The target is an Sm domain-containing protein from Candidatus Lokiarchaeota.

Target sequence: MPPSHDPIATLGTSLGKQVIIKCKRHKTFTGILKSFNTHLNVLLEDVSYAFFERSTEEENAALIEKSENFDRIVLRGDSIVFIGLK

Starting nanobody, numbered sequentially along the chain: QVKLQESGGGLVQPGESLTLSCAVSVRSLTSFIMGWYRQAPGKQREMVASIFIGGSTNYLDSVKGRFTVSRDNTKNTVKLQMNSLKPEDTAIYYCNADLVRGFRVYDYWGQGTQVTVSS

Every structure and outcome here reflects a computational model's view of the interface rather than a laboratory measurement.

## Design 1: D107A

D107A ranks better than the starting design and is carried forward. In CDR3 of the binder, D107 lies against target R72 and forms a salt bridge with it, whereas alanine hardly reaches that residue. The lost contact does not explain the gain. Because binder D98 also pairs with this arginine in the starting design, a second carboxylate may cost more to desolvate than it returns.

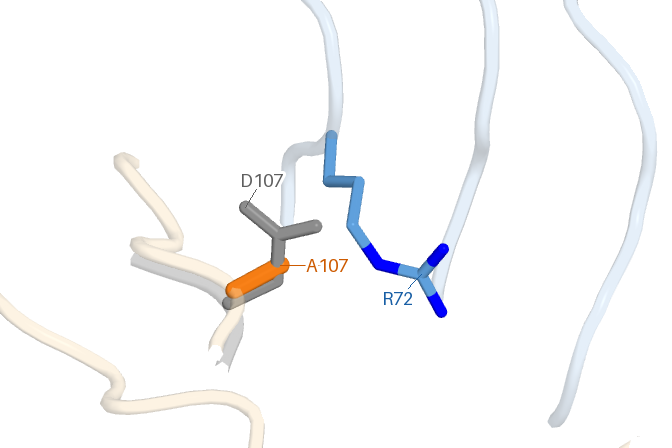
D107A beside target R72, with the old side chain in gray, the new one in orange and the target in blue. Dashes in these pictures mark polar contacts in a single prediction; the text goes by what most predictions agree on, which may be fewer bonds.

## Design 2: F103W

F103W is predicted to be neutral and is not retained. Both aromatic residues at this CDR3 position rest against target F70 and I73 and share a backbone hydrogen bond with target V74, so the larger ring finds no new partner. Elsewhere, binder R104 loses a salt bridge to target E68 and binder V105 a backbone hydrogen bond to target R72, with no evident net cost.

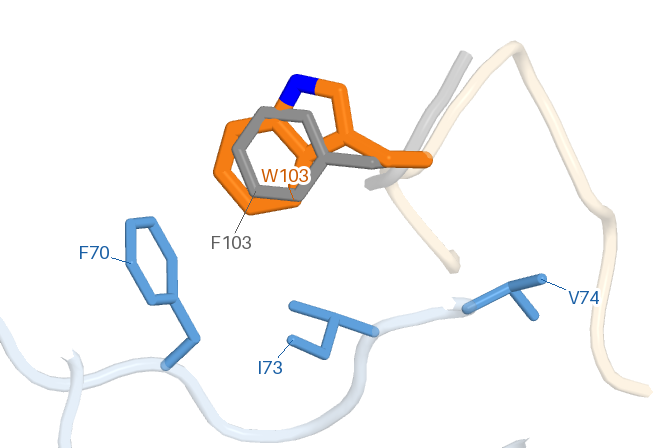
F103W with target F70, I73 and V74.

## Design 3: N58S

N58S brings a large predicted loss and is discarded. In CDR2, N58 touches target L15, S35 and F36, and hydrogen bonds to S35 and the backbone of F36. The model cannot place the serine with confidence. A plausible reading is that its short hydroxyl side chain cannot reproduce the reach and bonding geometry of the amide.

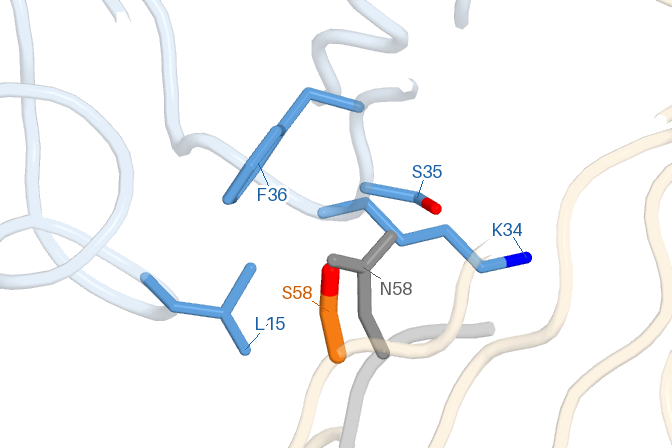
N58S with target L15, K34, S35 and F36.

## Design 4: V100R+A107E

V100R+A107E ranks far worse than the best design so far, which still carries only D107A. Before these CDR3 mutations, V100 makes a hydrophobic contact with target V74 and A107 only grazes target R72. Neither replacement has a reliable modelled position. Arginine may suit the nonpolar contact poorly, and glutamate restores a charge whose removal was favorable, but their effects cannot be separated.

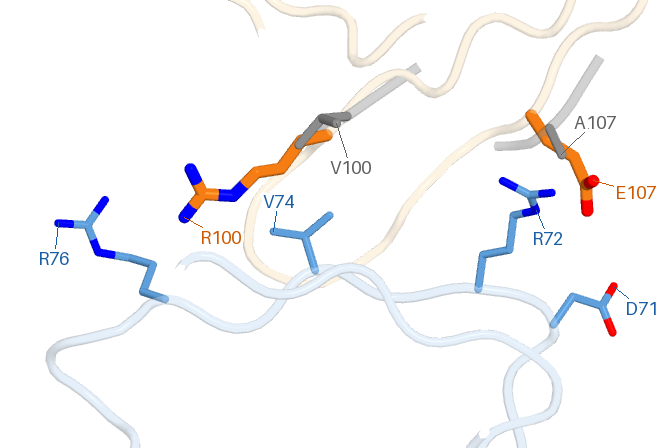
V100R+A107E with target D71, R72, V74 and R76.

## Design 5: G54D+F103W

G54D+F103W is predicted to be beneficial, and both mutations join D107A. In CDR2, G54 has no stable target contact, while aspartate reaches target N37 and hydrogen bonds to it. Binder W103 keeps the phenylalanine's contacts with target F70, I73 and V74, and binder R104 again loses its salt bridge to target E68. Since F103W alone is neutral, the gain probably comes from G54D, although the two could cooperate.

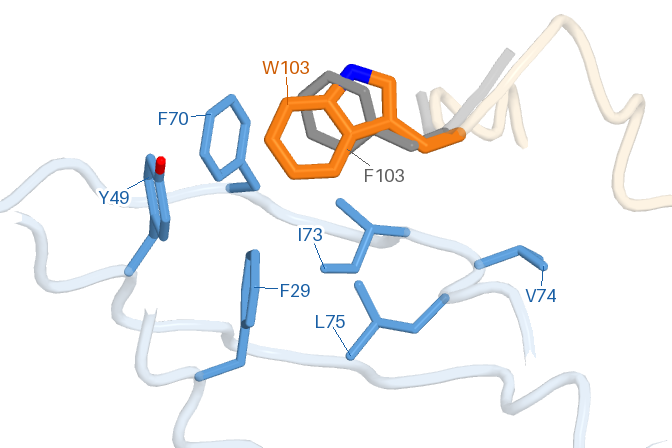
F103W with target F29, Y49, F70, I73, V74 and L75.

## Design 6: F52L

F52L is predicted to be strongly deleterious and is dropped. The CDR2 phenylalanine lies across target S35, F36 and N37, but leucine no longer reaches N37. Binder N58 also loses its hydrogen bond to target S35, and a new contact between binder A107 and target R72 does not compensate. A broad, flat ring seems to cover this target strand better than a smaller, branched side chain.

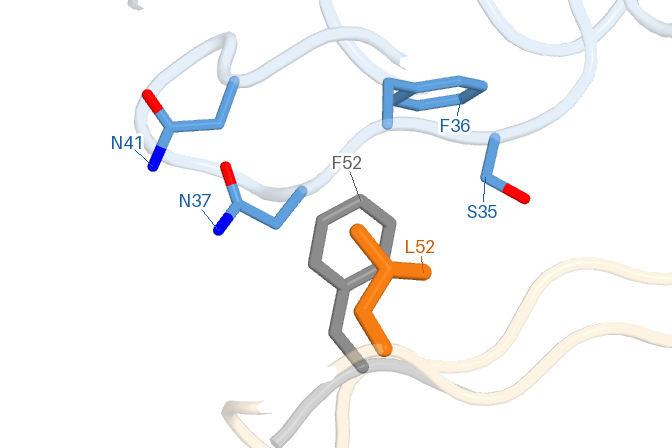
F52L with target S35, F36, N37 and N41.

## Design 7: F52I

With F52I the design ranks far worse, so phenylalanine stays. Where the ring spans target S35, F36 and N37, isoleucine has no dependable placement, leaving no new contacts to interpret. Taken with the leucine result, this suggests that hydrophobicity alone is insufficient at binder position 52 and that aromatic shape or size matters.

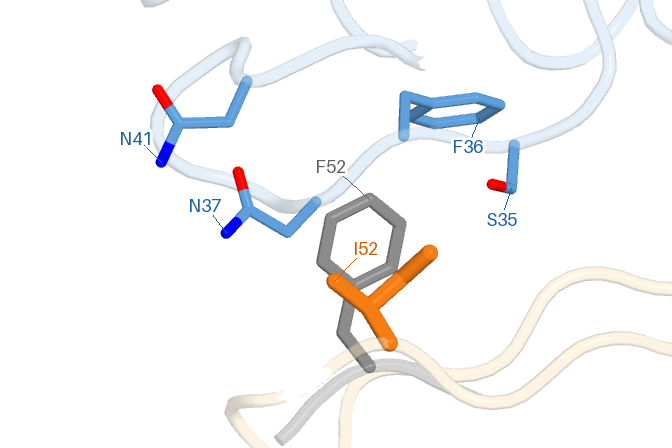
F52I with target S35, F36, N37 and N41.

## Design 8: V105D

V105D gives a large predicted loss and is set aside. This CDR3 valine sits among target L43, R72, I73 and V74, whereas the position of the aspartate is uncertain. Although the arginine might seem to invite an acidic partner, the rest of the patch is hydrophobic, and burying a carboxylate there is likely to be costly.

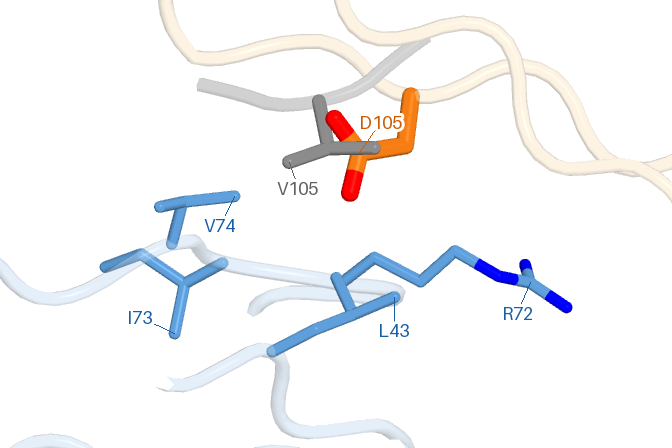
V105D with target L43, R72, I73 and V74.

## Design 9: N96T

N96T ranks worse than the best design so far and is not kept. In CDR3, N96 only brushes target R72, and threonine has no persistent target contact. Binder W103 loses contact with target I73, while binder S50 gains a hydrogen bond to the backbone of target K34, and binder D98 and A107 gain contacts with target L43 and R72, respectively. These mixed changes do not explain the loss, which may reflect altered loop shape.

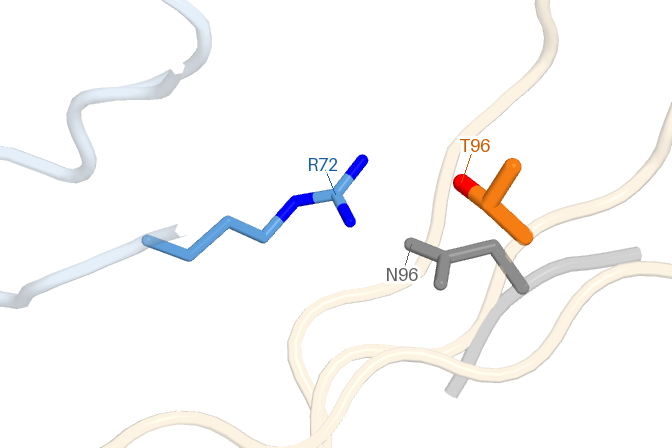
N96T with target R72.

## Design 10: Y59N+V105I

Y59N+V105I is predicted to be strongly deleterious, and neither mutation is adopted. Binder Y59, in CDR2, has only marginal contact with target L15, while binder V105 fits against target L43, R72, I73 and V74. Neither new residue is placed confidently. Isoleucine may crowd its site, or the tyrosine may support the binder's own structure, and this design cannot distinguish the two.

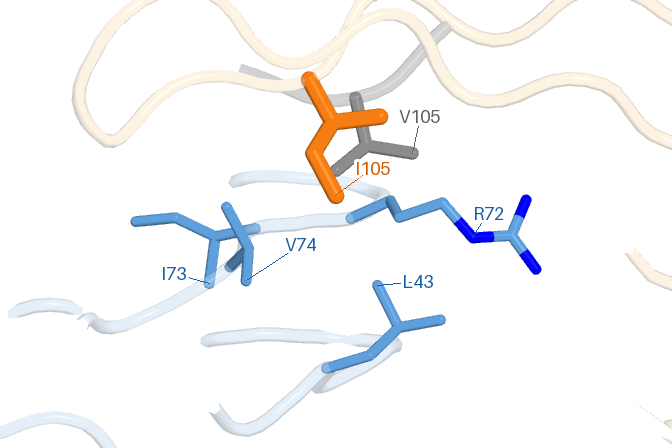
V105I with target L43, R72, I73 and V74.

## Design 11: F52W

F52W yields a predicted gain and is carried forward with G54D+F103W+D107A. Tryptophan preserves the contacts with target S35, F36 and N37, extends to N41 and V42, and adds hydrogen bonds to S35 and the backbone of F36. Indole offers a wider aromatic face and an NH donor, which plausibly suit this partly polar surface. That reading also fits the losses with leucine and isoleucine, whose side chains offer neither.

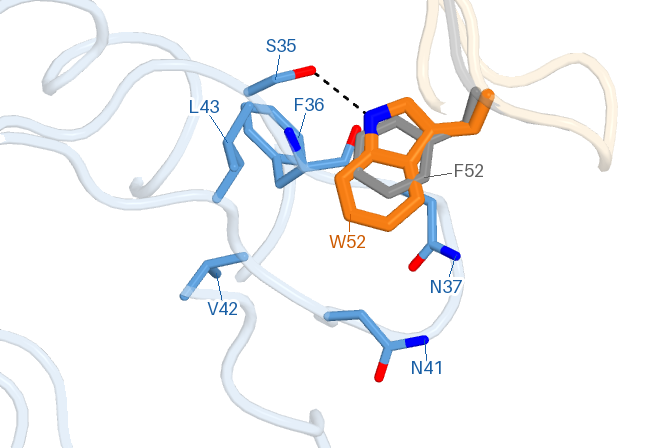
F52W with target S35, F36, N37, N41, V42 and L43.

## Design 12: S56D+Y59L

S56D+Y59L ranks worse than the best design so far and is discarded. In CDR2, S56 touches target N37 and hydrogen bonds to the backbone of target T38. Aspartate keeps both interactions and adds packing and hydrogen bonding with T38, while binder position 59 remains at the fringe of target L15. However, binder I33 loses its packing against target L43, as does binder N58 against target S35. These losses may outweigh the local gain, though neither mutation can be singled out.

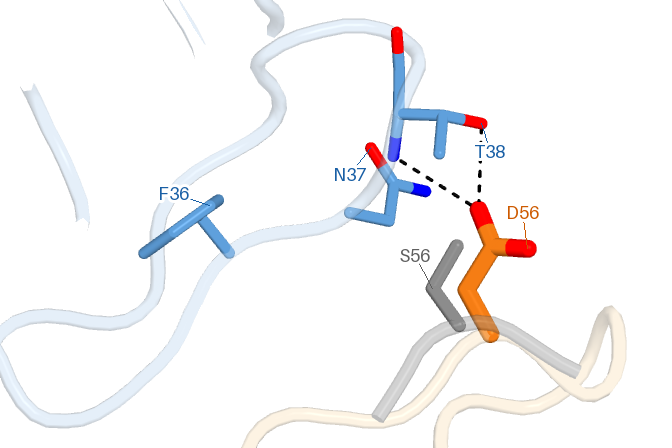
S56D with target F36, N37 and T38.

## Design 13: V100W+V105M

V100W+V105M produces a large predicted loss, so both valines remain. Binder W100 reaches beyond target V74 to N41 and R76, and binder M105 keeps the valine's neighbors but loses the backbone hydrogen bond to target R72 present in the best design so far. Binder D54 gains a hydrogen bond to target T38, while binder I33 parts from target L43. The combined bulk may push CDR3 out of its close pairing with the target strand.

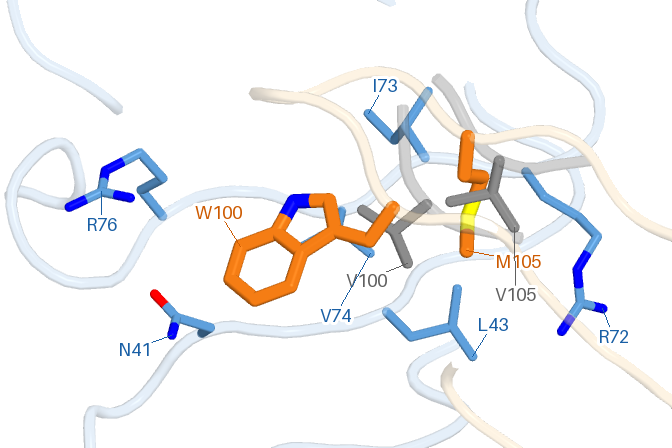
V100W+V105M with target N41, L43, R72, I73, V74 and R76.

## Design 14: I33T+A107V

I33T+A107V ranks far worse and is not retained. In CDR1, threonine still meets target L43 as isoleucine does, and binder V107 now rests on target R72. Binder Y37 and N96 gain hydrogen bonds to target E45 and K34, respectively, and binder W52 reaches target L43. Against this, binder S50 and N58 lose their hydrogen bonds to target S35, and binder V105 its backbone bond to target R72. Together the mutations appear to shift the interface at the expense of its central hydrogen bonds.

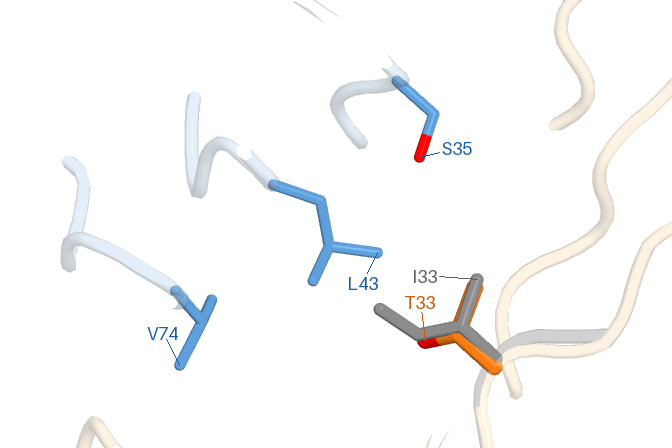
I33T with target S35, L43 and V74.

## Design 15: N58D+Y59H

N58D+Y59H is predicted to be strongly deleterious and is dropped. Binder D58 keeps the hydrogen bonds to target S35 and F36 but loses target L15, which binder H59, like the tyrosine, scarcely reaches. Binder D54 and S56 lose their hydrogen bonds to target N37 and the T38 backbone, respectively, and target L43 now meets binder W52 instead of I33. An added negative charge may unsettle CDR2, although the histidine could also contribute.

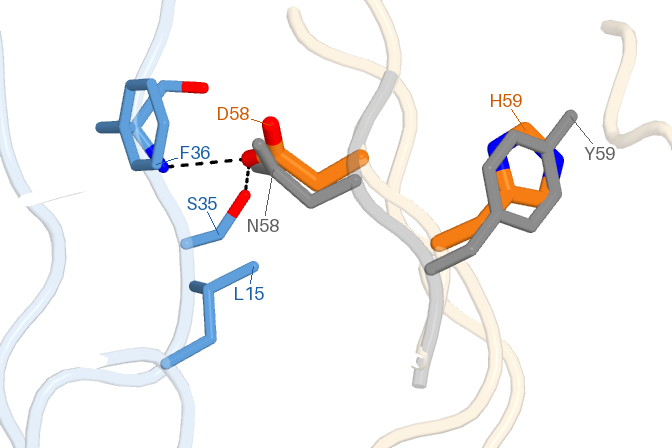
N58D+Y59H with target L15, S35 and F36.

## Design 16: S56G

S56G leaves the ranking essentially unchanged, and serine is kept. Glycine gives up the contact with target N37 and the hydrogen bond to the backbone of target T38, retaining only a glancing contact with T38. Binder D54 meanwhile gains a hydrogen bond to that threonine. This may offset the loss, and the serine side chain appears dispensable here.

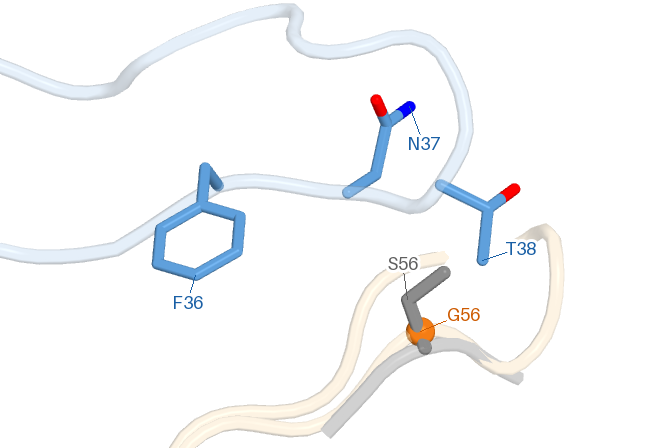
S56G with target F36, N37 and T38.

## Design 17: Y59H+V105I

Y59H+V105I is a predicted loss and is not adopted. Binder position 59 still makes little contact with target L15. Binder I105 retains target L43, R72, I73 and V74 as neighbors but loses the backbone hydrogen bond to R72, while binder I33 and V100 separate from target L43 and V74, respectively. As with methionine, a larger residue at 105 may disturb the fit, but an effect of Y59H cannot be excluded.

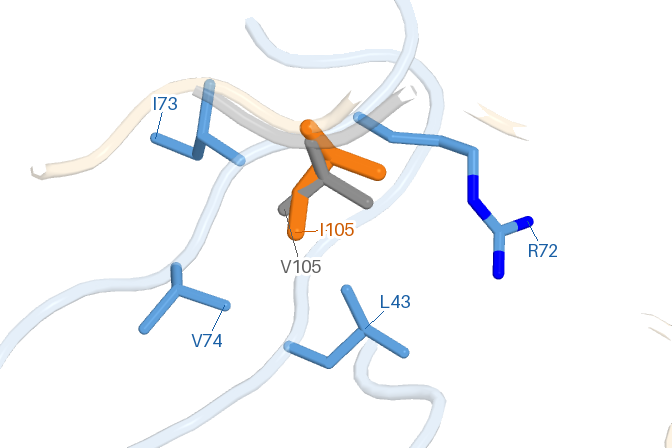
V105I with target L43, R72, I73 and V74.

## The final design and what the target favors

The best design overall is design 11, F52W+G54D+F103W+D107A, which ranks far better than the starting nanobody and has a confidently predicted interface.

Final sequence: QVKLQESGGGLVQPGESLTLSCAVSVRSLTSFIMGWYRQAPGKQREMVASIWIDGSTNYLDSVKGRFTVSRDNTKNTVKLQMNSLKPEDTAIYYCNADLVRGWRVYAYWGQGTQVTVSS

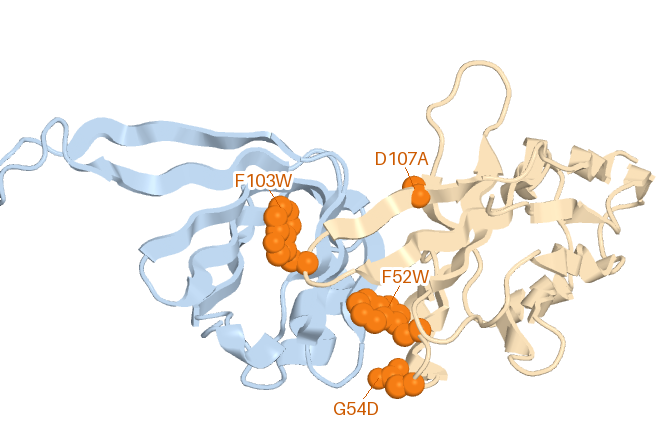
The whole final complex, with the target in pale blue, the binder in pale orange and the side chains that differ from the start as orange spheres.

The predictions favor a binder that engages two regions of the target. Around target S35 to T38, CDR2 does best with a large aromatic residue at 52, preferably tryptophan, surrounded by hydrogen-bonding side chains. Binder S50 and N58 bond to target S35, N58 also reaches the backbone of target F36, and an aspartate at binder position 54 engages target N37. Binder position 56 accepts serine or glycine.

Along target F70 to V74 and the neighboring L43, the predictions favor compact hydrophobic residues and close backbone pairing. Binder I33, V100 and V105 supply the nonpolar contacts, position 103 accepts phenylalanine or tryptophan, and the backbones of 103 and 105 bond to the target strand. Binder D98 provides the salt bridge to target R72, with alanine preferred to aspartate at binder position 107.

The clearest changes to avoid in the binder are leucine or isoleucine at 52, serine at 58, aspartate at 105 and, less severely, threonine at 96. Larger residues at 100 or 105 and replacements of I33 or Y59 also accompany predicted losses, but appear only in paired mutations, so their individual effects remain uncertain. Added contacts tend not to improve the prediction when established packing and hydrogen bonds are lost elsewhere in the interface.